# Side-chain swaps in a minibinder against a DUF2147 protein

A cysteine, set in a strand between a pair of leucines and a lysine, marked the site on this target, a DUF2147 domain-containing protein from Pseudomonadota. The binder was an 86-residue minibinder. Structures and outcomes alike were computed rather than measured, with each swap judged by its predicted interface.

Target sequence: MGFIATGLGAQVARAETIHGTWENPTGDVRVVTQPCGENLCGKVSWASDLAKKDAAAGGTPNLVGTSLLRDYRLTKPGHWKGNVFVPDLGGTYYSTIKQLDAGRIKISGCILGGLLCKSQIWKKV

Starting binder: QNYNSEEAGVALISERYIYKPEIENNEVELLFEFKDGKRLLITVIKNRDGNIVFKAEGKVNPKDISDDAKPLIAAVADRAVAELEQ

The two are predicted to dock like this:
Amino acid sequence: MGFIATGLGAQVARAETIHGTWENPTGDVRVVTQPCGENLCGKVSWASDLAKKDAAAGGTPNLVGTSLLRDYRLTKPGHWKGNVFVPDLGGTYYSTIKQLDAGRIKISGCILGGLLCKSQIWKKV
Amino acid sequence: QNYNSEEAGVALISERYIYKPEIENNEVELLFEFKDGKRLLITVIKNRDGNIVFKAEGKVNPKDISDDAKPLIAAVADRAVAELEQ
């Protein structure tokens, strides 16, 4: 099975477009994703004043530059498992990322091995 | 509690509502106790953006939570979410 699959290789993104700048639903935090060894990581590249205030109150006074997405391992195409740091709460949580398409990823934060999860869709900017 | 906690092997033994004014969080602390005496504290948080976040504390290994206990814990957490979103 070729993904040129019919001679169309140039029309399929050869690399997942997971690397880039992603913005949360409220538009108050942007994260740059990039490789970290064999894994995927993400650091805050920009944040609103409100997001910075909330992070400082949670113990993170320097939000920009903070490692937010930590050591996500690819588990199958478009799916990662890792940990997310939540600055408002000062804690790190089990997390998954699912790439929905080139411009959207679904980031889920979970406790108790996935028993209780909440998700956000982040958009590429 | 009013879920069949004996069958589930876990009971909600405390529910406490907390407001944190500095970050405008509304939180519900749910303290569970298992038959072996282990305790699990789940905090359901509605932050200033209206997003729900879960936090867990305790010495309960997630893999050791029985299939019978999971629906009770999830139902109680879901009820707390609904209360926070009112």
């Amino acid at each position: 099975m070729g993904f040129i699959a019919t001679g169309l290789g140039a029309q399929v993104a050869r690399a997942e477009t997971i690397h880039g700048t992603w913005e949360n639903p409220t538009g108050d935090v942007r994260v740059v994703t990039q490789p970290c060894g064999e894994n995927l990581c993400g650091k805050v590249s920009w944040a609103s004043d409100l997001a910075k205030k909330d992070a400082a109150a949670g113990g993170t006074p320097n939000l920009v530059g903070t490692s937010l997405l930590r050591d996500y391992r690819l588990t199958k195409p478009g799916h990662w498992k890792g940990n997310v740091f939540v600055p408002d709460l000062g804690g790190t949580y089990y997390s998954t990322i699912k790439q929905l398409d080139a411009g959207r990823i679904k980031i889920s934060g979970c406790i108790l091995g996935g028993l209780l999860c909440k998700s956000q869709i982040w958009k590429k900017v | 509690q009013n879920y069949n906690s004996e069958e589930a092997g876990v009971a909600l033994i405390s529910e406490r509502y907390i407001y944190k004014p500095e970050i405008e969080n509304n939180e519900v602390e749910l303290l569970f106790e298992f038959k072996d005496g282990k305790r699990l504290l789940i905090t359901v948080i509605k932050n200033r953006d209206g997003n729900i976040v879960f936090k867990a504390e305790g010495k309960v290994n997630p893999k050791d939570i029985s299939d019978d206990a999971k629906p009770l814990i999830a139902a109680v957490a879901d009820r707390a979410v609904a209360e926070l979103e009112q």

## 1. Leu40Lys and Ala56Lys

Swapping binder strand residues Leu40 and Ala56 for lysines ranked worse than the start, which remained the running best. Neither design could be placed reliably on the target, so contacts could not explain the drop or assign it to either swap.

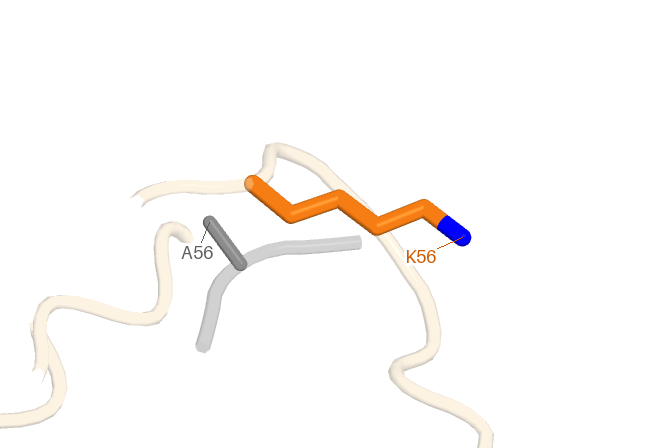
Ala56Lys is shown with the old binder laid onto the new pose, the old side chain gray and the new orange; target residues, blue in close-ups, are too distant to appear. Throughout, dashed lines are the polar contacts of just the one model drawn; a bond that most other predictions lack is treated as absent in the text.

## 2. Asp49Phe

Asp49Phe, in a binder loop, ranked better and became the running best. The binder now had a credible placement, with the ring resting against target Thr26, Asp28, Leu50 and Ala51. The swap probably helped both by covering nonpolar surface and by removing a negative charge from an acidic neighborhood.

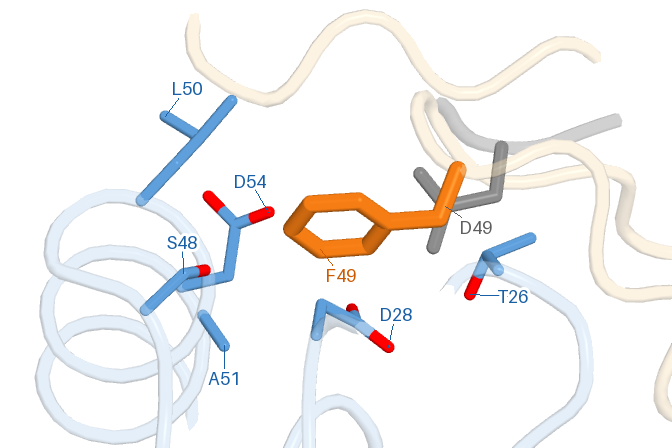
Asp49Phe is shown with target Thr26, Asp28, Leu50, Ala51 and Asp54.

## 3. Lys70His

With Lys70His in the binder's helix, the candidate ranked far worse. The lysine had lain against target Leu115, and the variant had no reliable placement. Lysine's flexible carbon chain may have offered the leucine a surface that a shorter, polar ring could not.

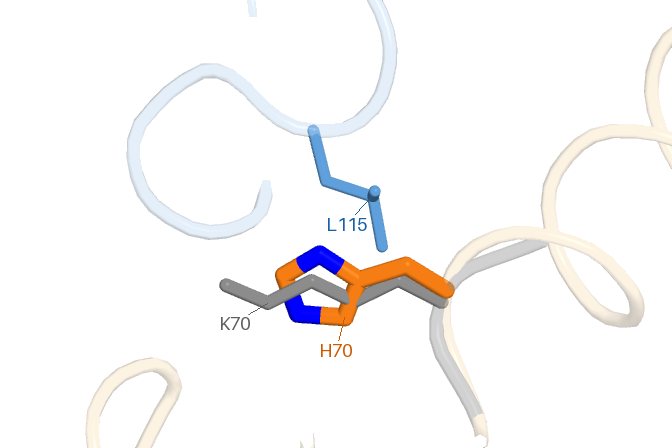
Lys70His is shown beside target Leu115, with the variant laid onto the earlier pose.

## 4. Arg48Met

The binder loop swap Arg48Met ranked far worse. Arginine had touched target Leu50 and formed a salt bridge with Asp54, whereas methionine left the binder's position uncertain. Methionine supplies nonpolar bulk but no charge, which suggested that the salt bridge mattered.

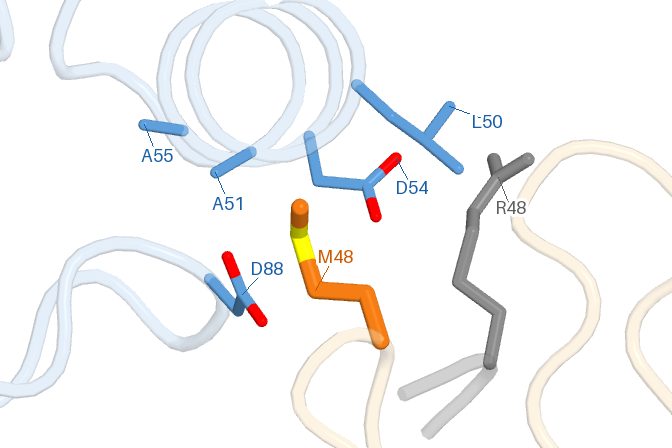
Arg48Met is shown on the earlier pose with target Leu50, Ala51, Asp54, Ala55 and Asp88.

## 5. Val53Tyr

Val53Tyr, in the binder's fourth strand, ranked better and was carried forward with Phe49. Valine had met only target Leu89, while tyrosine also reached Val86. Wider coverage of this hydrophobic patch apparently outweighed changes elsewhere: binder Ala56 lost contact with target Ile111, and binder Arg48 came near the like charge of target Lys53.

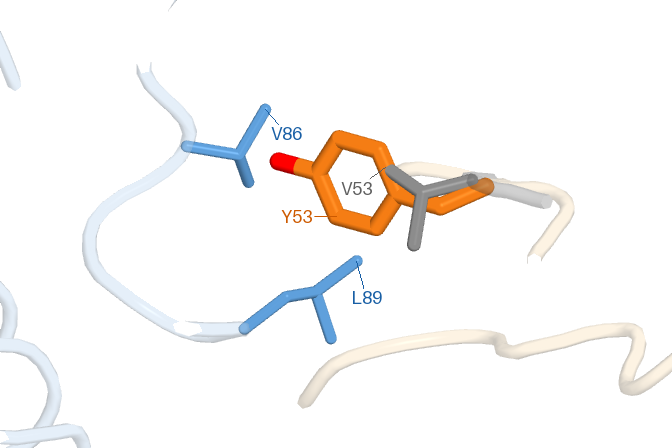
Val53Tyr is shown with target Val86 and Leu89.

## 6. Phe49Asp

Restoring the original loop residue with Phe49Asp ranked far worse. The ring's contacts vanished, and the binder's carboxylate sat near target Asp28 and Asp54, where repulsion was likely. Binder Arg48 was no longer close to target Lys53, but neither that relief nor the presence of binder Tyr53 made up the loss.

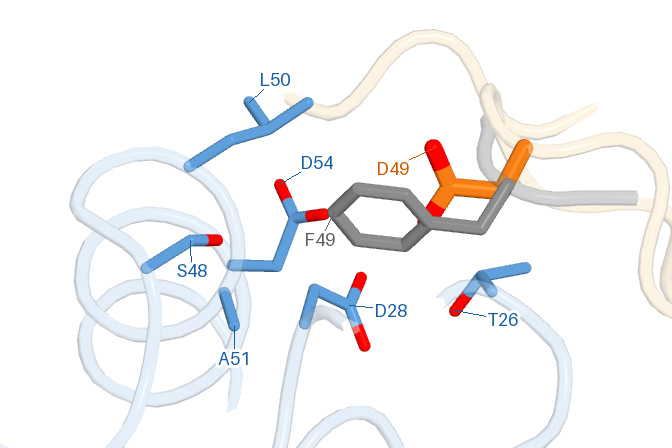
Phe49Asp is shown with target Thr26, Asp28, Leu50, Ala51 and Asp54.

## 7. Asn51Tyr

The candidate carrying Asn51Tyr in the fourth strand ranked worse. Asparagine had hydrogen-bonded to target Gln120. Tyrosine lay against target Pro25, Thr26 and Gln120 and hydrogen-bonded to both the backbone and side chain of Thr26. These added contacts seemingly did not repay the loss of the original bond.

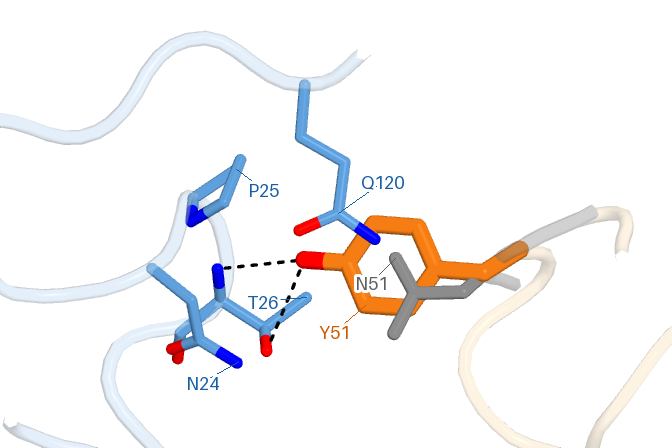
Asn51Tyr is shown with target Asn24, Pro25, Thr26 and Gln120.

## 8. Phe54Ala

Phe54Ala, on the same binder strand, ranked far worse. Phenylalanine had nestled among target Ile111, Leu116, Cys117 and Lys118, and cutting it to a methyl group left no dependable placement. The ring probably anchored the binder on this largely nonpolar surface.

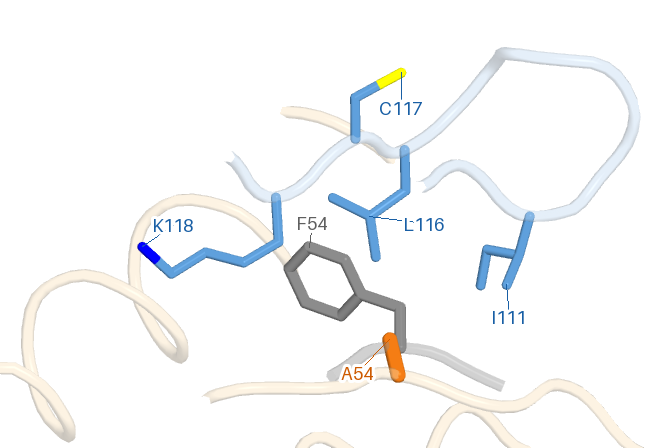
Phe54Ala is shown on the earlier pose with target Ile111, Leu116, Cys117 and Lys118.

## 9. Ile23Asn

Ile23Asn, in a binder loop, left the ranking about the same and was not kept. Isoleucine had rested on target Asp54, which asparagine only grazed. Meanwhile, binder Lys55 gained contact with target Leu89, and binder Ile65 with target Leu112. Either the old contact mattered little or these gains offset its loss.

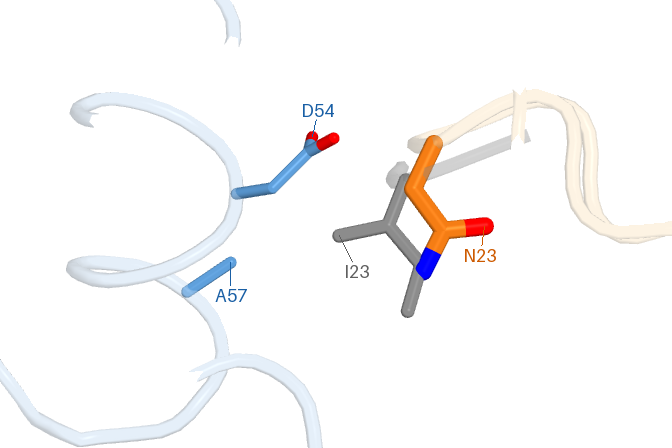
Ile23Asn is shown with target Asp54 and Ala57.

## 10. Leu40Lys

On its own, Leu40Lys in the binder's third strand ranked worse. Leucine had sat against target Leu112, but lysine scarcely met it. That target residue also lost binder Ala56 while gaining Ile65. A charged side chain was probably a poorer partner for this hydrophobic loop.

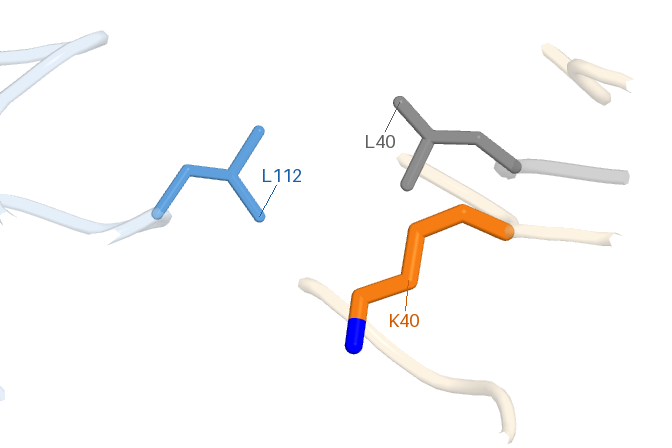
Leu40Lys is shown with target Leu112.

## 11. Phe49Tyr

Adding a hydroxyl through Phe49Tyr ranked worse. The binder's ring kept its contacts with target Thr26, Asp28 and Leu50 and gained a hydrogen bond to Asp54, but lost Ala51. Together with the aspartate results, this suggested that a snug nonpolar fit counted for more here than an added polar bond.

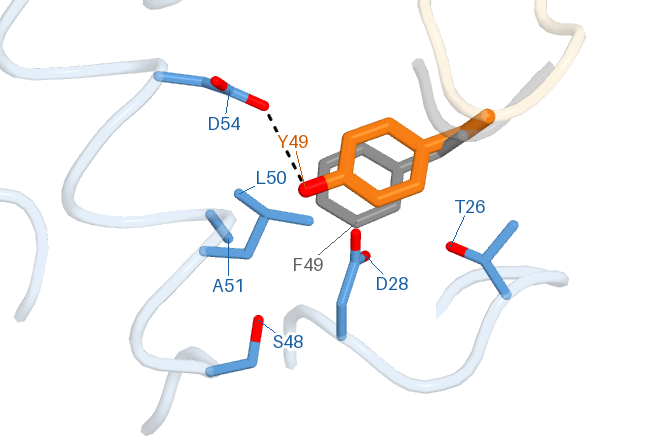
Phe49Tyr is shown with target Thr26, Asp28, Leu50, Ala51 and Asp54.

## 12. Asn51Asp

Asn51Asp ranked worse than the running best. The binder's hydrogen bond to target Gln120 gave way to a glancing contact. Aspartate matches asparagine in size but is charged and lacks the amide's hydrogen-bond donor. Both swaps at this position lost the bond, making that the likeliest shared cause.

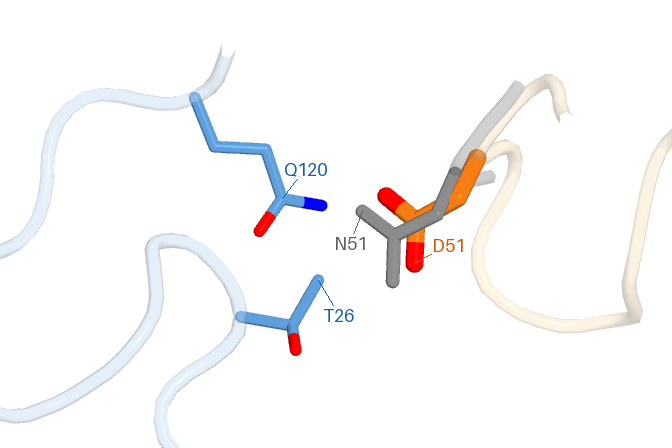
Asn51Asp is shown with target Thr26 and Gln120.

## 13. Lys63Asn and Asp67Glu

Lys63Asn in a binder loop, paired with Asp67Glu in the helix, ranked about level and was not retained. Neither position engaged the target consistently before or after the swaps, which fitted the outcome.

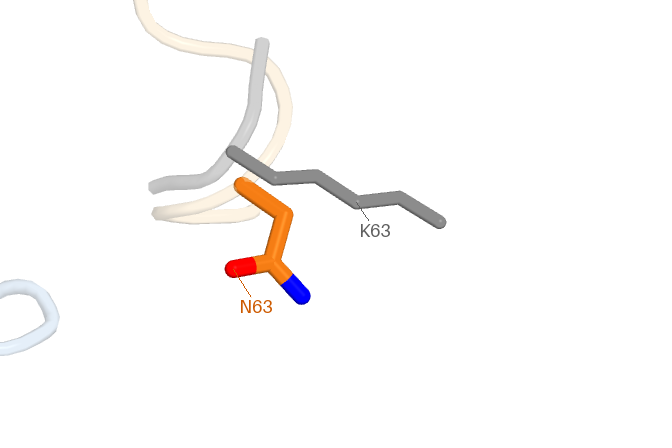
Lys63Asn is shown with no target residue near enough to be drawn.

## 14. Ile52Trp

A worse ranking followed Ile52Trp in the binder's fourth strand. Both side chains leaned on target Lys118, so the larger ring found no new partner. Binder Ile65 gained contact with target Leu112, and binder Arg48 was no longer near target Lys53. These changes did not explain the decline.

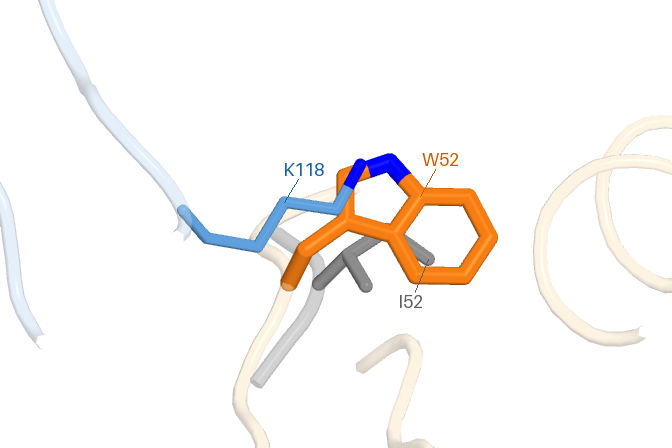
Ile52Trp is shown with target Lys118.

## 15. Glu85Ala

Glu85Ala, near the end of the binder's helix, made little difference to the ranking and was not carried forward. Glutamate had only brushed target Lys118, and alanine made no lasting contact, so there seemed little to lose in this design.

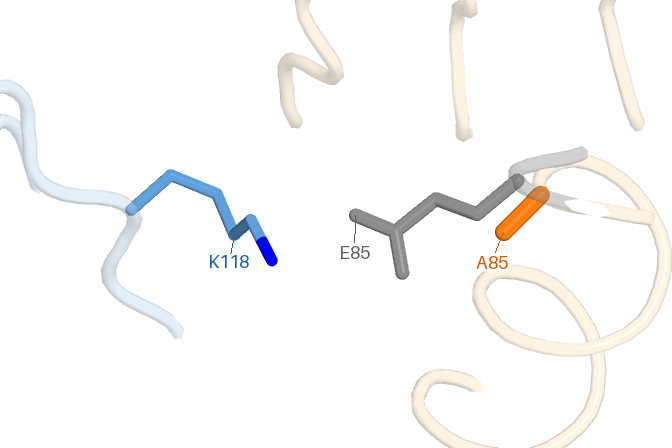
Glu85Ala is shown with target Lys118.

## 16. Ile23Met and Ala74Arg

Together, Ile23Met and Ala74Arg ranked better, and both entered the running best. In the binder loop, methionine kept isoleucine's contact with target Asp54 and extended to Ala57 and Asp88. In the helix, alanine had only skimmed target Leu115 and Leu116, whereas arginine settled against Leu116. Longer, flexible side chains plausibly filled gaps, but neither swap was tried alone, so neither could take the credit.

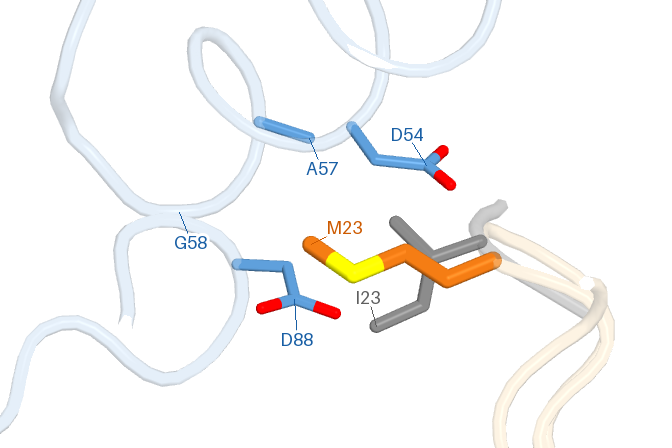
Ile23Met is shown with target Asp54, Ala57, Gly58 and Asp88.

## 17. Arg74Met and Ala77Lys

The helix swaps Arg74Met and Ala77Lys ranked far worse. Binder position 74 switched from target Leu116 to Leu115, position 77 stayed against Leu116, and binder Ile73 lost its contact with Leu115. A bulky, charged lysine may have disturbed the helix's fit, or methionine may have displaced Ile73. The candidate could not separate these possibilities.

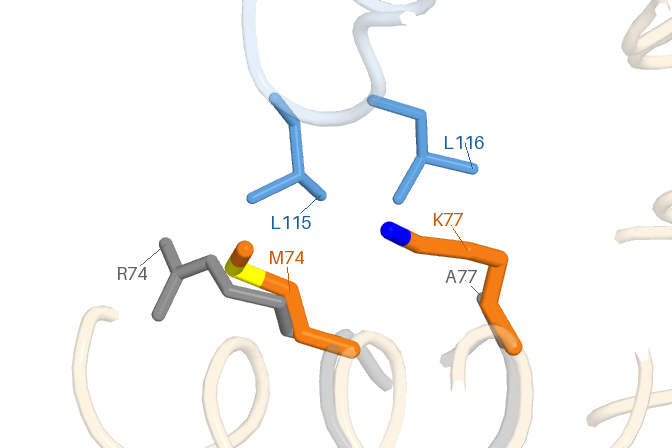
Arg74Met and Ala77Lys are shown with target Leu115 and Leu116.

## The final design and the target's preferences

Candidate 16 was the best overall, carrying Ile23Met, Asp49Phe, Val53Tyr and Ala74Arg. It ranked far better than the start, and its interface was predicted with confidence.

Final binder: QNYNSEEAGVALISERYIYKPEMENNEVELLFEFKDGKRLLITVIKNRFGNIYFKAEGKVNPKDISDDAKPLIRAVADRAVAELEQ

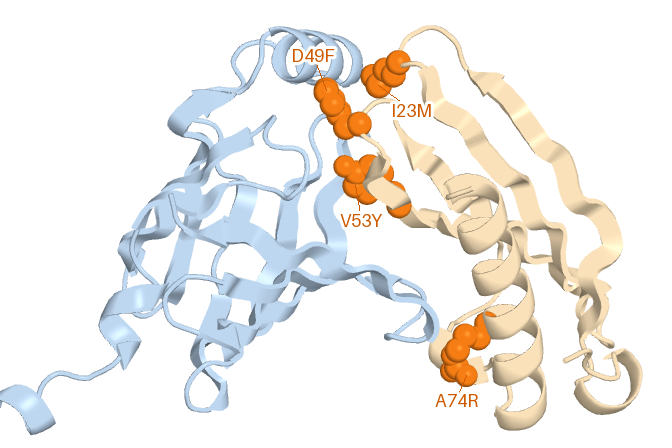
The final complex is shown with the target pale blue, the binder pale orange and the side chains that differ from the start as orange spheres.

The predictions favored an interface built around aromatic binder residues: Phe49 against target Thr26, Asp28, Leu50 and Ala51, Tyr53 over Val86 and Leu89, and Phe54 on the patch around Cys117. Along the target's run of leucines, they favored hydrocarbon surface, with binder Leu40 on Leu112, Lys70 and Ile73 on Leu115, and Ala77 on Leu116. The long side chains of binder Met23 and Arg74 were favored as a pair.

The best-supported polar partners were a positive Arg48 for target Asp54 and a neutral amide, Asn51, for target Gln120. In the final model, binder Asn47 also hydrogen-bonded to target Asp88, and binder Glu85 formed a salt bridge with target Lys118. However, the former was never swapped, and the latter had been dispensable in an earlier design.

The predictions argued against an acid or an added hydroxyl at binder position 49, shrinking Phe54, removing the charge at 48 and giving up the hydrogen bond at 51. They also disfavored lysine at 40, tryptophan at 52, histidine at 70, and Met74 combined with Lys77. Overall, they favored extending nonpolar contact while keeping the polar partners of target Asp54 and Gln120 in place.